# Editing a nanobody against a Chloroflexota cupin

A glutamate sits on a strand of this target, among leucine and valine side chains, lysines and an arginine from a nearby helix. The protein is an (S)-ureidoglycine aminohydrolase cupin domain-containing protein from Chloroflexota, and the binder is a 114-residue nanobody.

Target: MSNQDGLIRSIDPHSAVLDSWPITERDILQGTPAASGKVLWQSDNQCLLNGVWSCTPGSFEFDFTWDETIYFINGRVEISDESGHSQIYNGGDYIHITKGTKTVWKVKQKILKVFYIRSDDPVVF

Starting nanobody: QVQLVESGGGLVQAEGSLRLSCLVSGDISNVLGIGWYRQAPGKQREFVARIKSDGSIDYADSVRGRFTISKDNSKKTLYLQMGSLQPEDTAVYYCRLIASGAYWGQGTQVTVSS

A model of the two together, with the target as the first chain:
Amino acid sequence: MSNQDGLIRSIDPHSAVLDSWPITERDILQGTPAASGKVLWQSDNQCLLNGVWSCTPGSFEFDFTWDETIYFINGRVEISDESGHSQIYNGGDYIHITKGTKTVWKVKQKILKVFYIRSDDPVVF
Amino acid sequence: QVQLVESGGGLVQAEGSLRLSCLVSGDISNVLGIGWYRQAPGKQREFVARIKSDGSIDYADSVRGRFTISKDNSKKTLYLQMGSLQPEDTAVYYCRLIASGAYWGQGTQVTVSS
């Protein structure tokens, strides 16, 4: 559910209908993670955007070509970076992933998150 | 303390062949995948090929049919057989292991002359 009525926009992440944003099969490492999401707002030049994202359990690679700030509403995921260091994140965690970070996501329990993306290039889903 | 050491790079003429090796050492558990990436000058590192934990293999479209990934578990070695090489294949080739952690090797240079 999104709010389209002018200068204030809103979405209820718990009840919003999310669109399928499939993970490229080549990037999937284990399981059948299914991602979905919805953009709340995107700037005119398409370089800034925020929204909601959800993903079922499984493991995949994701290379961040943008900066992304994430608040995890619920779920459990282990995220590793290029150095091999990893950390588990749960609902309530608030993180930032810098452009250029090559990550591995191991979703343990279905994730629901809100995100904000800053990109040097237009972002199209 | 996982270590990945690539070898087999070099200079080769177009249409030639090379075989890259990646020796894996250290404490390895819960392997999800092992593969090759490459980085050409001025470009971002890109996926080349991977063997997943279920044995399935993926290739980048640009190398499918020309490159073959394989491994020898007894030697703890990953291979990339590269055929029909073109100047566009010139890059530093990196081994990558995804297990309990995610690891890169130091890379090996492949240069394809026209």
């Amino acid at each position: 559910m999104s709010n389209q009525d002018g200068l204030i926009r809103s979405i209820d992440p718990h009840s919003a209908v999310l669109d399928s944003w499939p993970i490229t099969e080549r990037d999937i490492l284990q399981g059948t993670p299914a991602a979905s999401g919805k953009v709340l707002w995107q700037s005119d030049n398409q370089c800034l955007l925020n929204g909601v994202w959800s993903c079922t359990p499984g493991s995949f690679e994701f290379d961040f070509t943008w900066d992304e700030t994430i608040y995890f509403i619920n779920g459990r995921v282990e995220i590793s970076d290029e150095s091999g260091h990893s950390q588990i994140y749960n609902g309530g965690d608030y993180i930032h992933i810098t452009k250029g970070t090559k990550t591995v996501w191991k979703v343990k329990q279905k994730i629901l998150k809100v995100f904000y993306i800053r990109s040097d290039d237009p972002v199209v889903f | 303390q996982v270590q990945l050491v690539e070898s087999g790079g070099g200079l080769v003429q177009a249409e030639g062949s090379l075989r890259l090796s990646c020796l894996v050492s250290g404490d390895i558990s819960n392997v999800l995948g092992i593969g090759w990436y490459r980085q050409a000058p001025g470009k971002q590192r890109e996926f080349v090929a991977r063997i997943k934990s279920d044995g399935s293999i993926d290739y980048a479209d640009s190398v499918r049919g020309r490159f073959t990934i394989s491994k020898d578990n007894s030697k703890k070695t990953l291979y990339l057989q590269m055929g029909s090489l073109q100047p566009e294949d010139t890059a530093v080739y990196y081994c990558r292991l995804i297990a309990s952690g995610a690891y890169w090797g130091q890379g090996t240079q492949v240069t394809v002359s026209s």

Every structure and binding outcome here is computed, and none is measured. Numbering runs sequentially along each chain, without an antibody scheme.

Initially, binder Arg50 and Arg96 form salt bridges with that glutamate, Glu61, while binder Ile98 rests against it and target Leu29 and Val104. Each variant is compared with the parent sequence, the best design so far.

## S100Y and G101L

Is binding increased, decreased or unchanged by these CDR3 edits?

Prediction: Decreased.

In the parent sequence, the backbone of binder Ser100 hydrogen-bonds to target Lys106, while binder Gly101 has no steady partner. The bulkier variant cannot be placed reliably, so contacts cannot identify the cause.

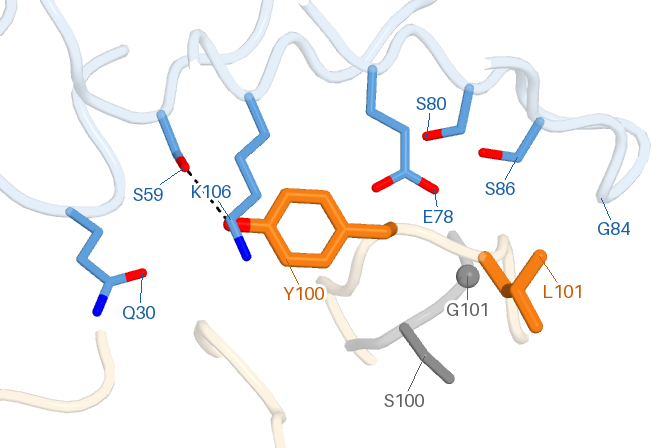
S100Y and G101L near target Ser86 and Lys106, with old side chains gray, new ones orange and target residues blue. Here and below, any dashes link polar atoms that lie close in one sampled model; the text goes by what most predictions agree on, which may be fewer bonds.

## D58W and A99M

Does this pair help or hurt?

Prediction: It hurts.

Binder Asp58 in CDR2 lies against target Arg26, and the backbone of binder Ala99 bonds to target Lys106. The variant has no dependable pose. Losing a negative charge beside arginine could matter, as could crowding from either larger side chain.

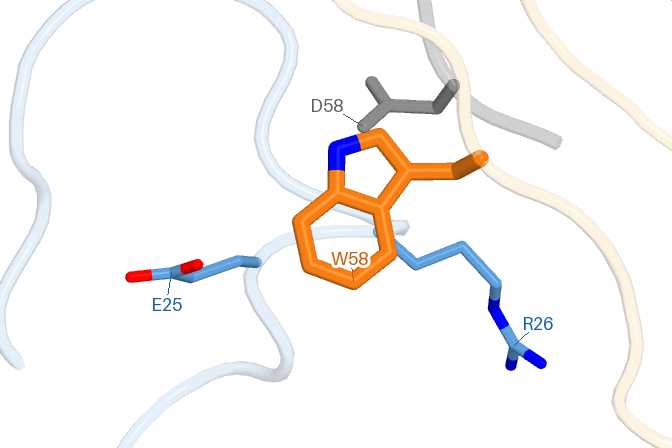
D58W beside target Glu25 and Arg26.

## L32V and S100G

Which binds more strongly, this variant or the parent sequence?

Prediction: The parent sequence.

Binder Leu32 in CDR1 nestles against target Leu29, Gln30 and Lys106. Valine has less reach, and glycine may loosen CDR3, but without a trustworthy pose both explanations are guesses.

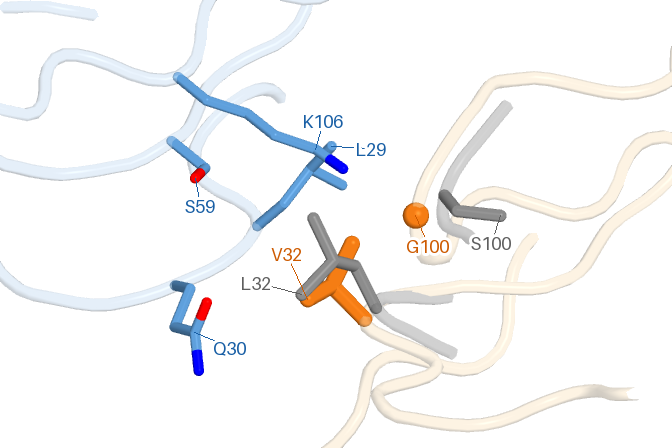
L32V and S100G with target Leu29, Gln30 and Lys106.

## I28T and A102I

What is the binding outcome of these edits?

Prediction: An improvement.

Binder Ala102 in CDR3 only grazes the target, whereas isoleucine fits against target Ser80, Asp81, Glu82 and Val104. Binder Arg96 gains a salt bridge to target Glu82, though binder Ser100 loses its backbone bond. Binder position 28 has no steady contact either way, so better filling at 102 is the likelier, though unisolated, cause. Both edits carry forward.

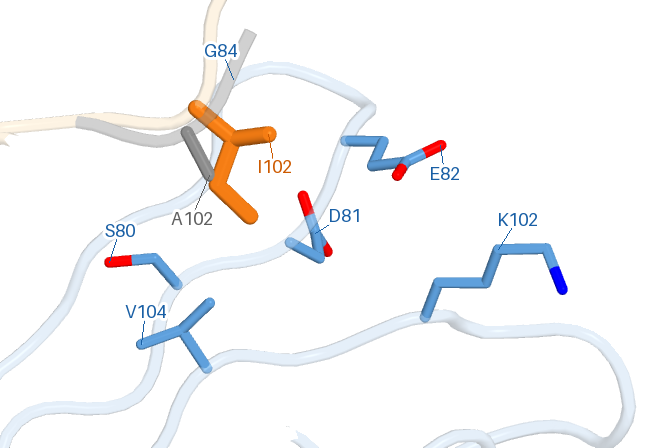
A102I among target Asp81, Glu82 and Val104.

## R50L, R96L and I98P

Does this variant gain or lose affinity?

Prediction: It loses a great deal.

Replacing both binder arginines removes their salt bridges to target Glu61, plus Arg96's to target Glu82. Proline replaces the well-packed binder Ile98 and may distort CDR3. No reliable pose emerges, and the blame cannot be divided.

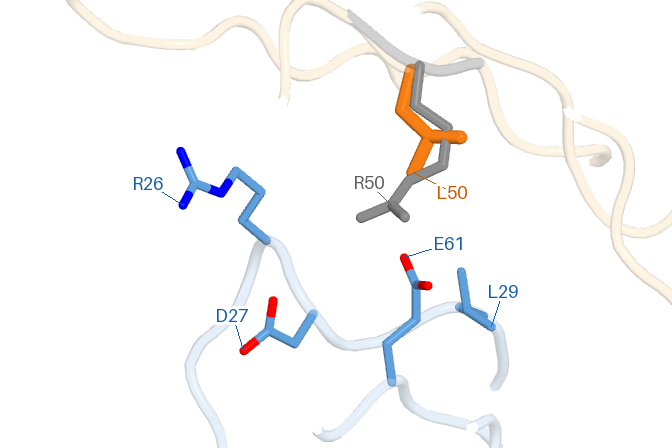
R50L near target Arg26 and Glu61, with the variant laid onto the parent sequence's pose.

## G33A, A99G and S100D

Do these edits leave binding increased, decreased or unchanged?

Prediction: Increased.

Binder Ala33 now brushes target Leu29, which binder Arg50 stops leaning on. Binder Gly99 keeps the backbone bond to target Lys106. Binder Asp100 only skims that lysine, though their opposite charges may attract. These small shifts do not clearly explain the gain. All three edits carry forward.

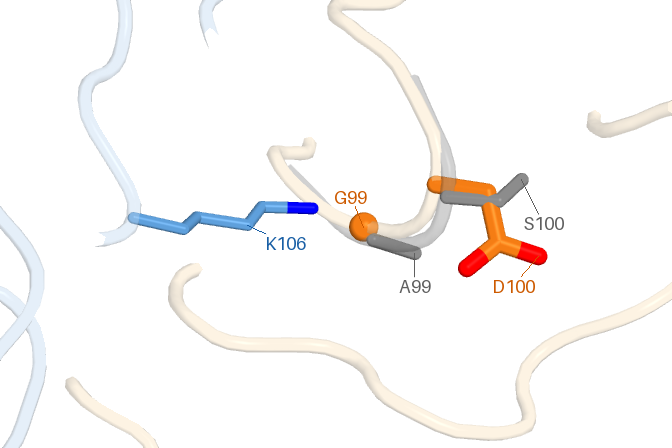
S100D and A99G beside target Lys106.

## G99D and I102T

Do these CDR3 edits help or hurt?

Prediction: They hurt badly.

Threonine offers less nonpolar surface than binder Ile102 for covering target Val104. Aspartate at binder position 99 may disturb the backbone bond to target Lys106. The variant's placement is too uncertain to check either idea.

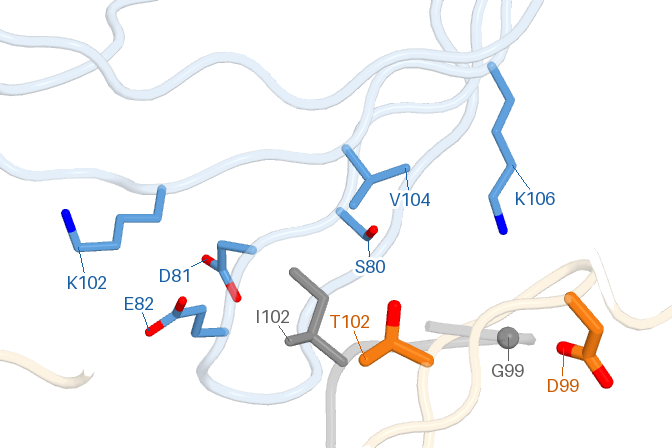
I102T and G99D with target Glu82, Val104 and Lys106.

## S53N and I102Y

How does this variant rank against the parent sequence?

Prediction: The parent sequence binds far more strongly.

Binder position 53 still just brushes target Leu29 and Gln30. Binder Tyr102 lies against target Ser80, Asp81 and Val104 and bonds to the valine's backbone, while binder Tyr37 gains a bond to target Glu61. However, binder Arg96 loses its bridge to target Glu82, and binder Arg50 its bond to target Arg26. The ring may win contacts by displacing better ones.

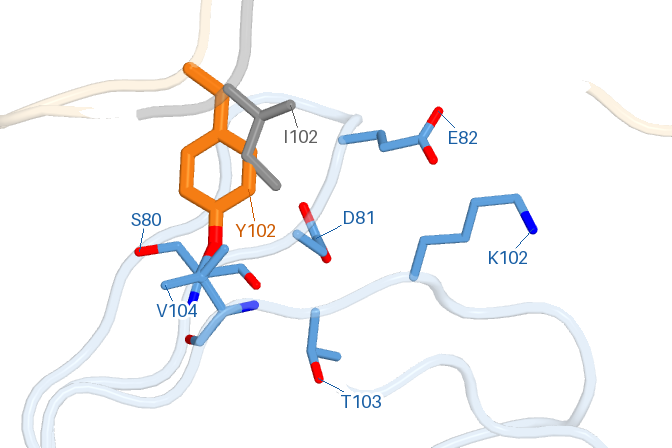
I102Y among target Ser80, Glu82 and Val104.

## K52L and G99Y

What happens to binding with this pair?

Prediction: A reduction.

Binder Lys52 in CDR2 hydrogen-bonds to the backbone of target Glu25 and Ile28. Leucine's side chain cannot, and settles against target Leu29. Binder Tyr99 keeps its backbone bond, but binder Arg96 and Trp104 lose their hold on target Glu82. Either edit could be responsible.

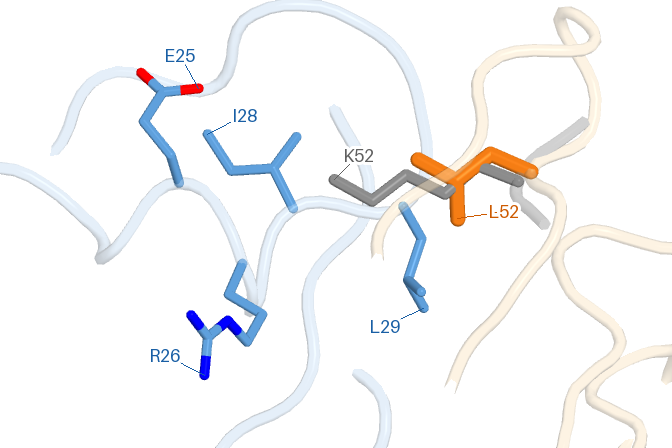
K52L near target Glu25, Ile28 and Leu29.

## R96H and I102S

Is affinity gained or lost with these edits?

Prediction: Much is lost.

Shorter and mostly neutral, binder His96 hardly reaches target Glu61 and makes neither of arginine's salt bridges. Binder Ser102 merely grazes target Glu82, giving up isoleucine's packing. Both losses probably contribute.

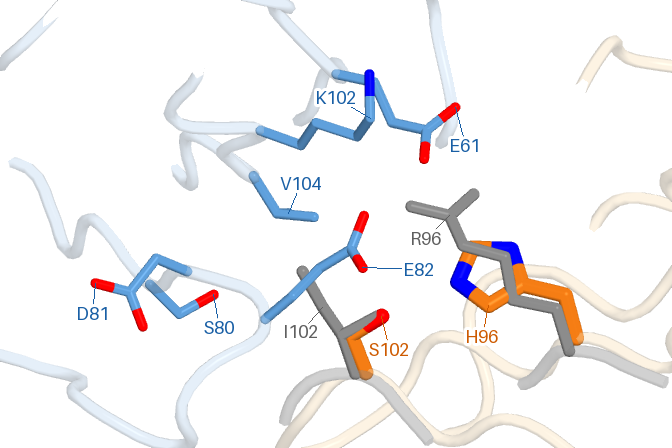
I102S and R96H with target Glu61, Glu82 and Val104.

## D100S and I102F

Is this variant's binding increased, decreased or unchanged?

Prediction: Greatly decreased.

Binder Phe102 covers much the same patch as isoleucine, yet binder Ile98 comes away from target Val104, and binder Leu32 from target Lys106. The ring may shift its neighbors, while serine removes a negative charge near that lysine.

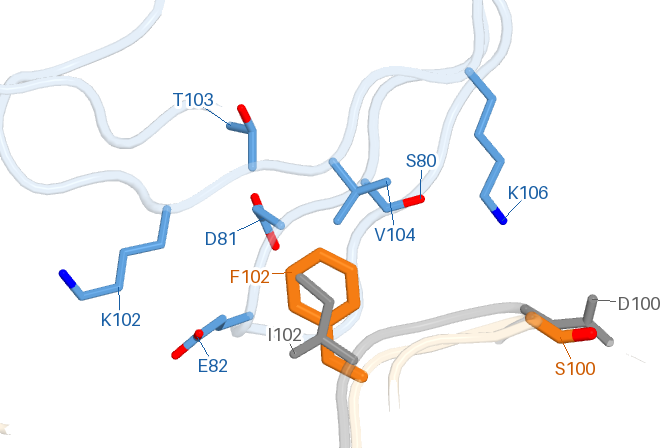
I102F and D100S with target Glu82, Val104 and Lys106.

## I98L and D100G

Does this combination help or hurt?

Prediction: It hurts considerably.

Binder Leu98 meets target Leu29, Glu61 and Val104, just as isoleucine does, and binder Gly100 keeps the same faint contacts. The contacts do not explain the drop. Altered branching, lost charge or a looser loop might.

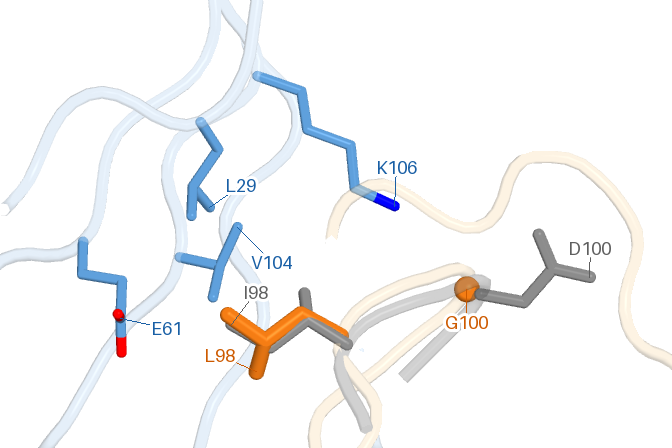
I98L and D100G with target Leu29, Glu61, Val104 and Lys106.

## R50I and G101L

Which is the stronger binder, the parent sequence or this variant?

Prediction: The variant appears stronger.

Binder Ile50 gives up arginine's salt bridge to target Glu61 and its bond to the backbone of target Arg26. In exchange, binder Asp58 forms a salt bridge with that Arg26, perhaps freed by the loss of a neighboring positive charge. Binder Leu101 lightly touches target Gly84, His85 and Ser86. Neither edit is tested alone, and both carry forward.

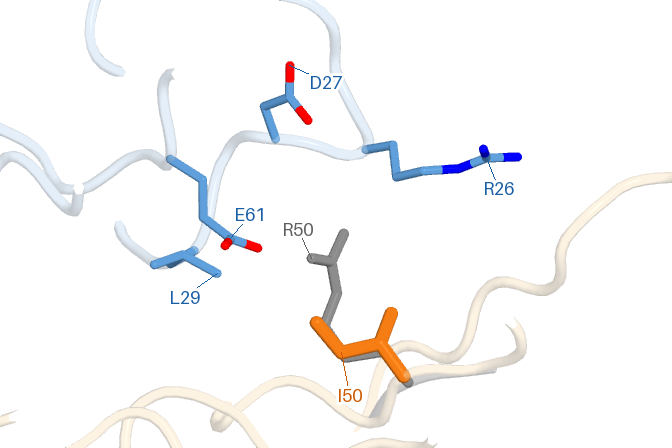
R50I near target Arg26, Leu29 and Glu61.

## R96Y and I102N

What do these edits do to binding?

Prediction: A large reduction.

Tyrosine lacks the charge that pairs binder Arg96 with target Glu61 and Glu82. Asparagine puts a polar amide where binder Ile102 meets target Val104. Both seem costly, though there is no credible pose to inspect.

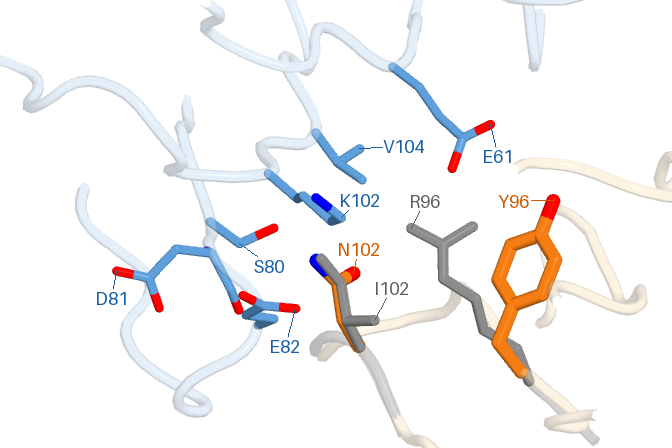
I102N and R96Y with target Glu61, Glu82 and Val104.

## A33L and I98T

Does the nanobody gain or lose affinity here?

Prediction: It loses heavily.

Binder Ala33 and Ile98 both sit by target Leu29. Leucine may crowd that spot, while threonine shrinks a nonpolar contact and adds a hydroxyl. The variant finds no convincing placement, leaving the cause open.

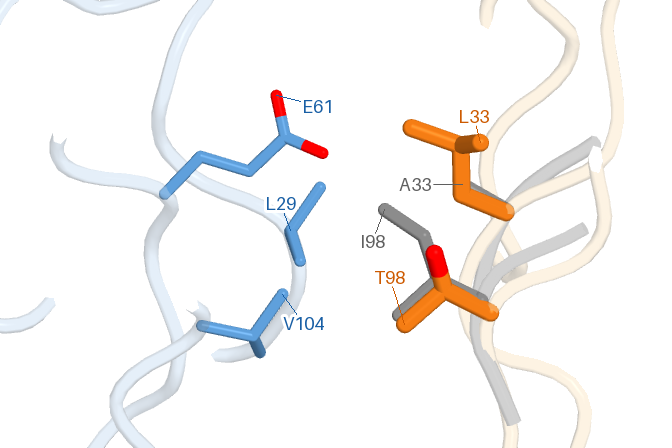
I98T and A33L with target Leu29, Glu61 and Val104.

## D100P and I102S

Do these two edits help or hurt?

Prediction: They hurt severely.

Proline constrains CDR3 and removes the charge near target Lys106, while serine is probably too small and polar to replace binder Ile102 against target Val104. The modelled complex is too uncertain to separate them.

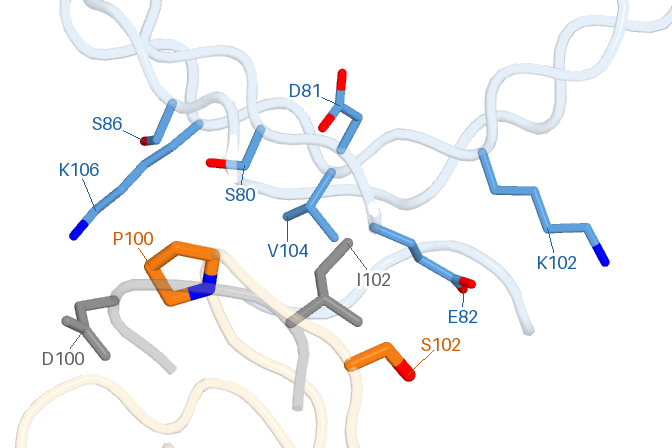
I102S and D100P with target Glu82, Val104 and Lys106.

## The combined edits: I28T, G33A, R50I, A99G, S100D, G101L and A102I

The best design is the variant that adds R50I and G101L. It is predicted to bind far better than the starting nanobody, with a confidently modelled interface.

Final sequence: QVQLVESGGGLVQAEGSLRLSCLVSGDTSNVLAIGWYRQAPGKQREFVAIIKSDGSIDYADSVRGRFTISKDNSKKTLYLQMGSLQPEDTAVYYCRLIGDLIYWGQGTQVTVSS

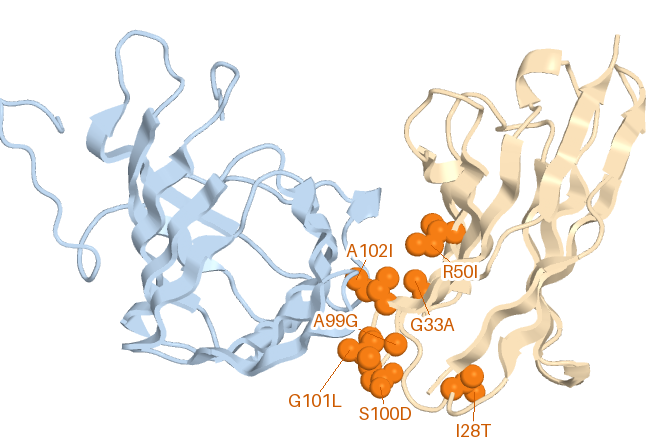
The final complex, with the target pale blue, the binder pale orange and side chains that differ from the start as orange spheres.

## What this target wants

The predictions favor a CDR3 that combines charge with closely fitted nonpolar side chains. Binder Arg96 bridges target Glu61 and Glu82, while binder Ile98 and Ile102 share target Val104. Binder Gly99 offers its backbone to target Lys106, with binder Asp100 nearby.

Around that core, they favor binder Leu32 against target Leu29, binder Lys52 bonding to the target backbone around Glu25, and binder Asp58 paired with target Arg26. The binder's framework adds Phe47 against that arginine and Trp104 against target Glu82. Binder position 50 can do without its salt bridge.

They disfavor removing the charge at binder position 96, replacing isoleucine at 98, or putting polar or aromatic residues at 102. Every such variant fares far worse, although each carries other edits, so these are recurring patterns rather than isolated effects.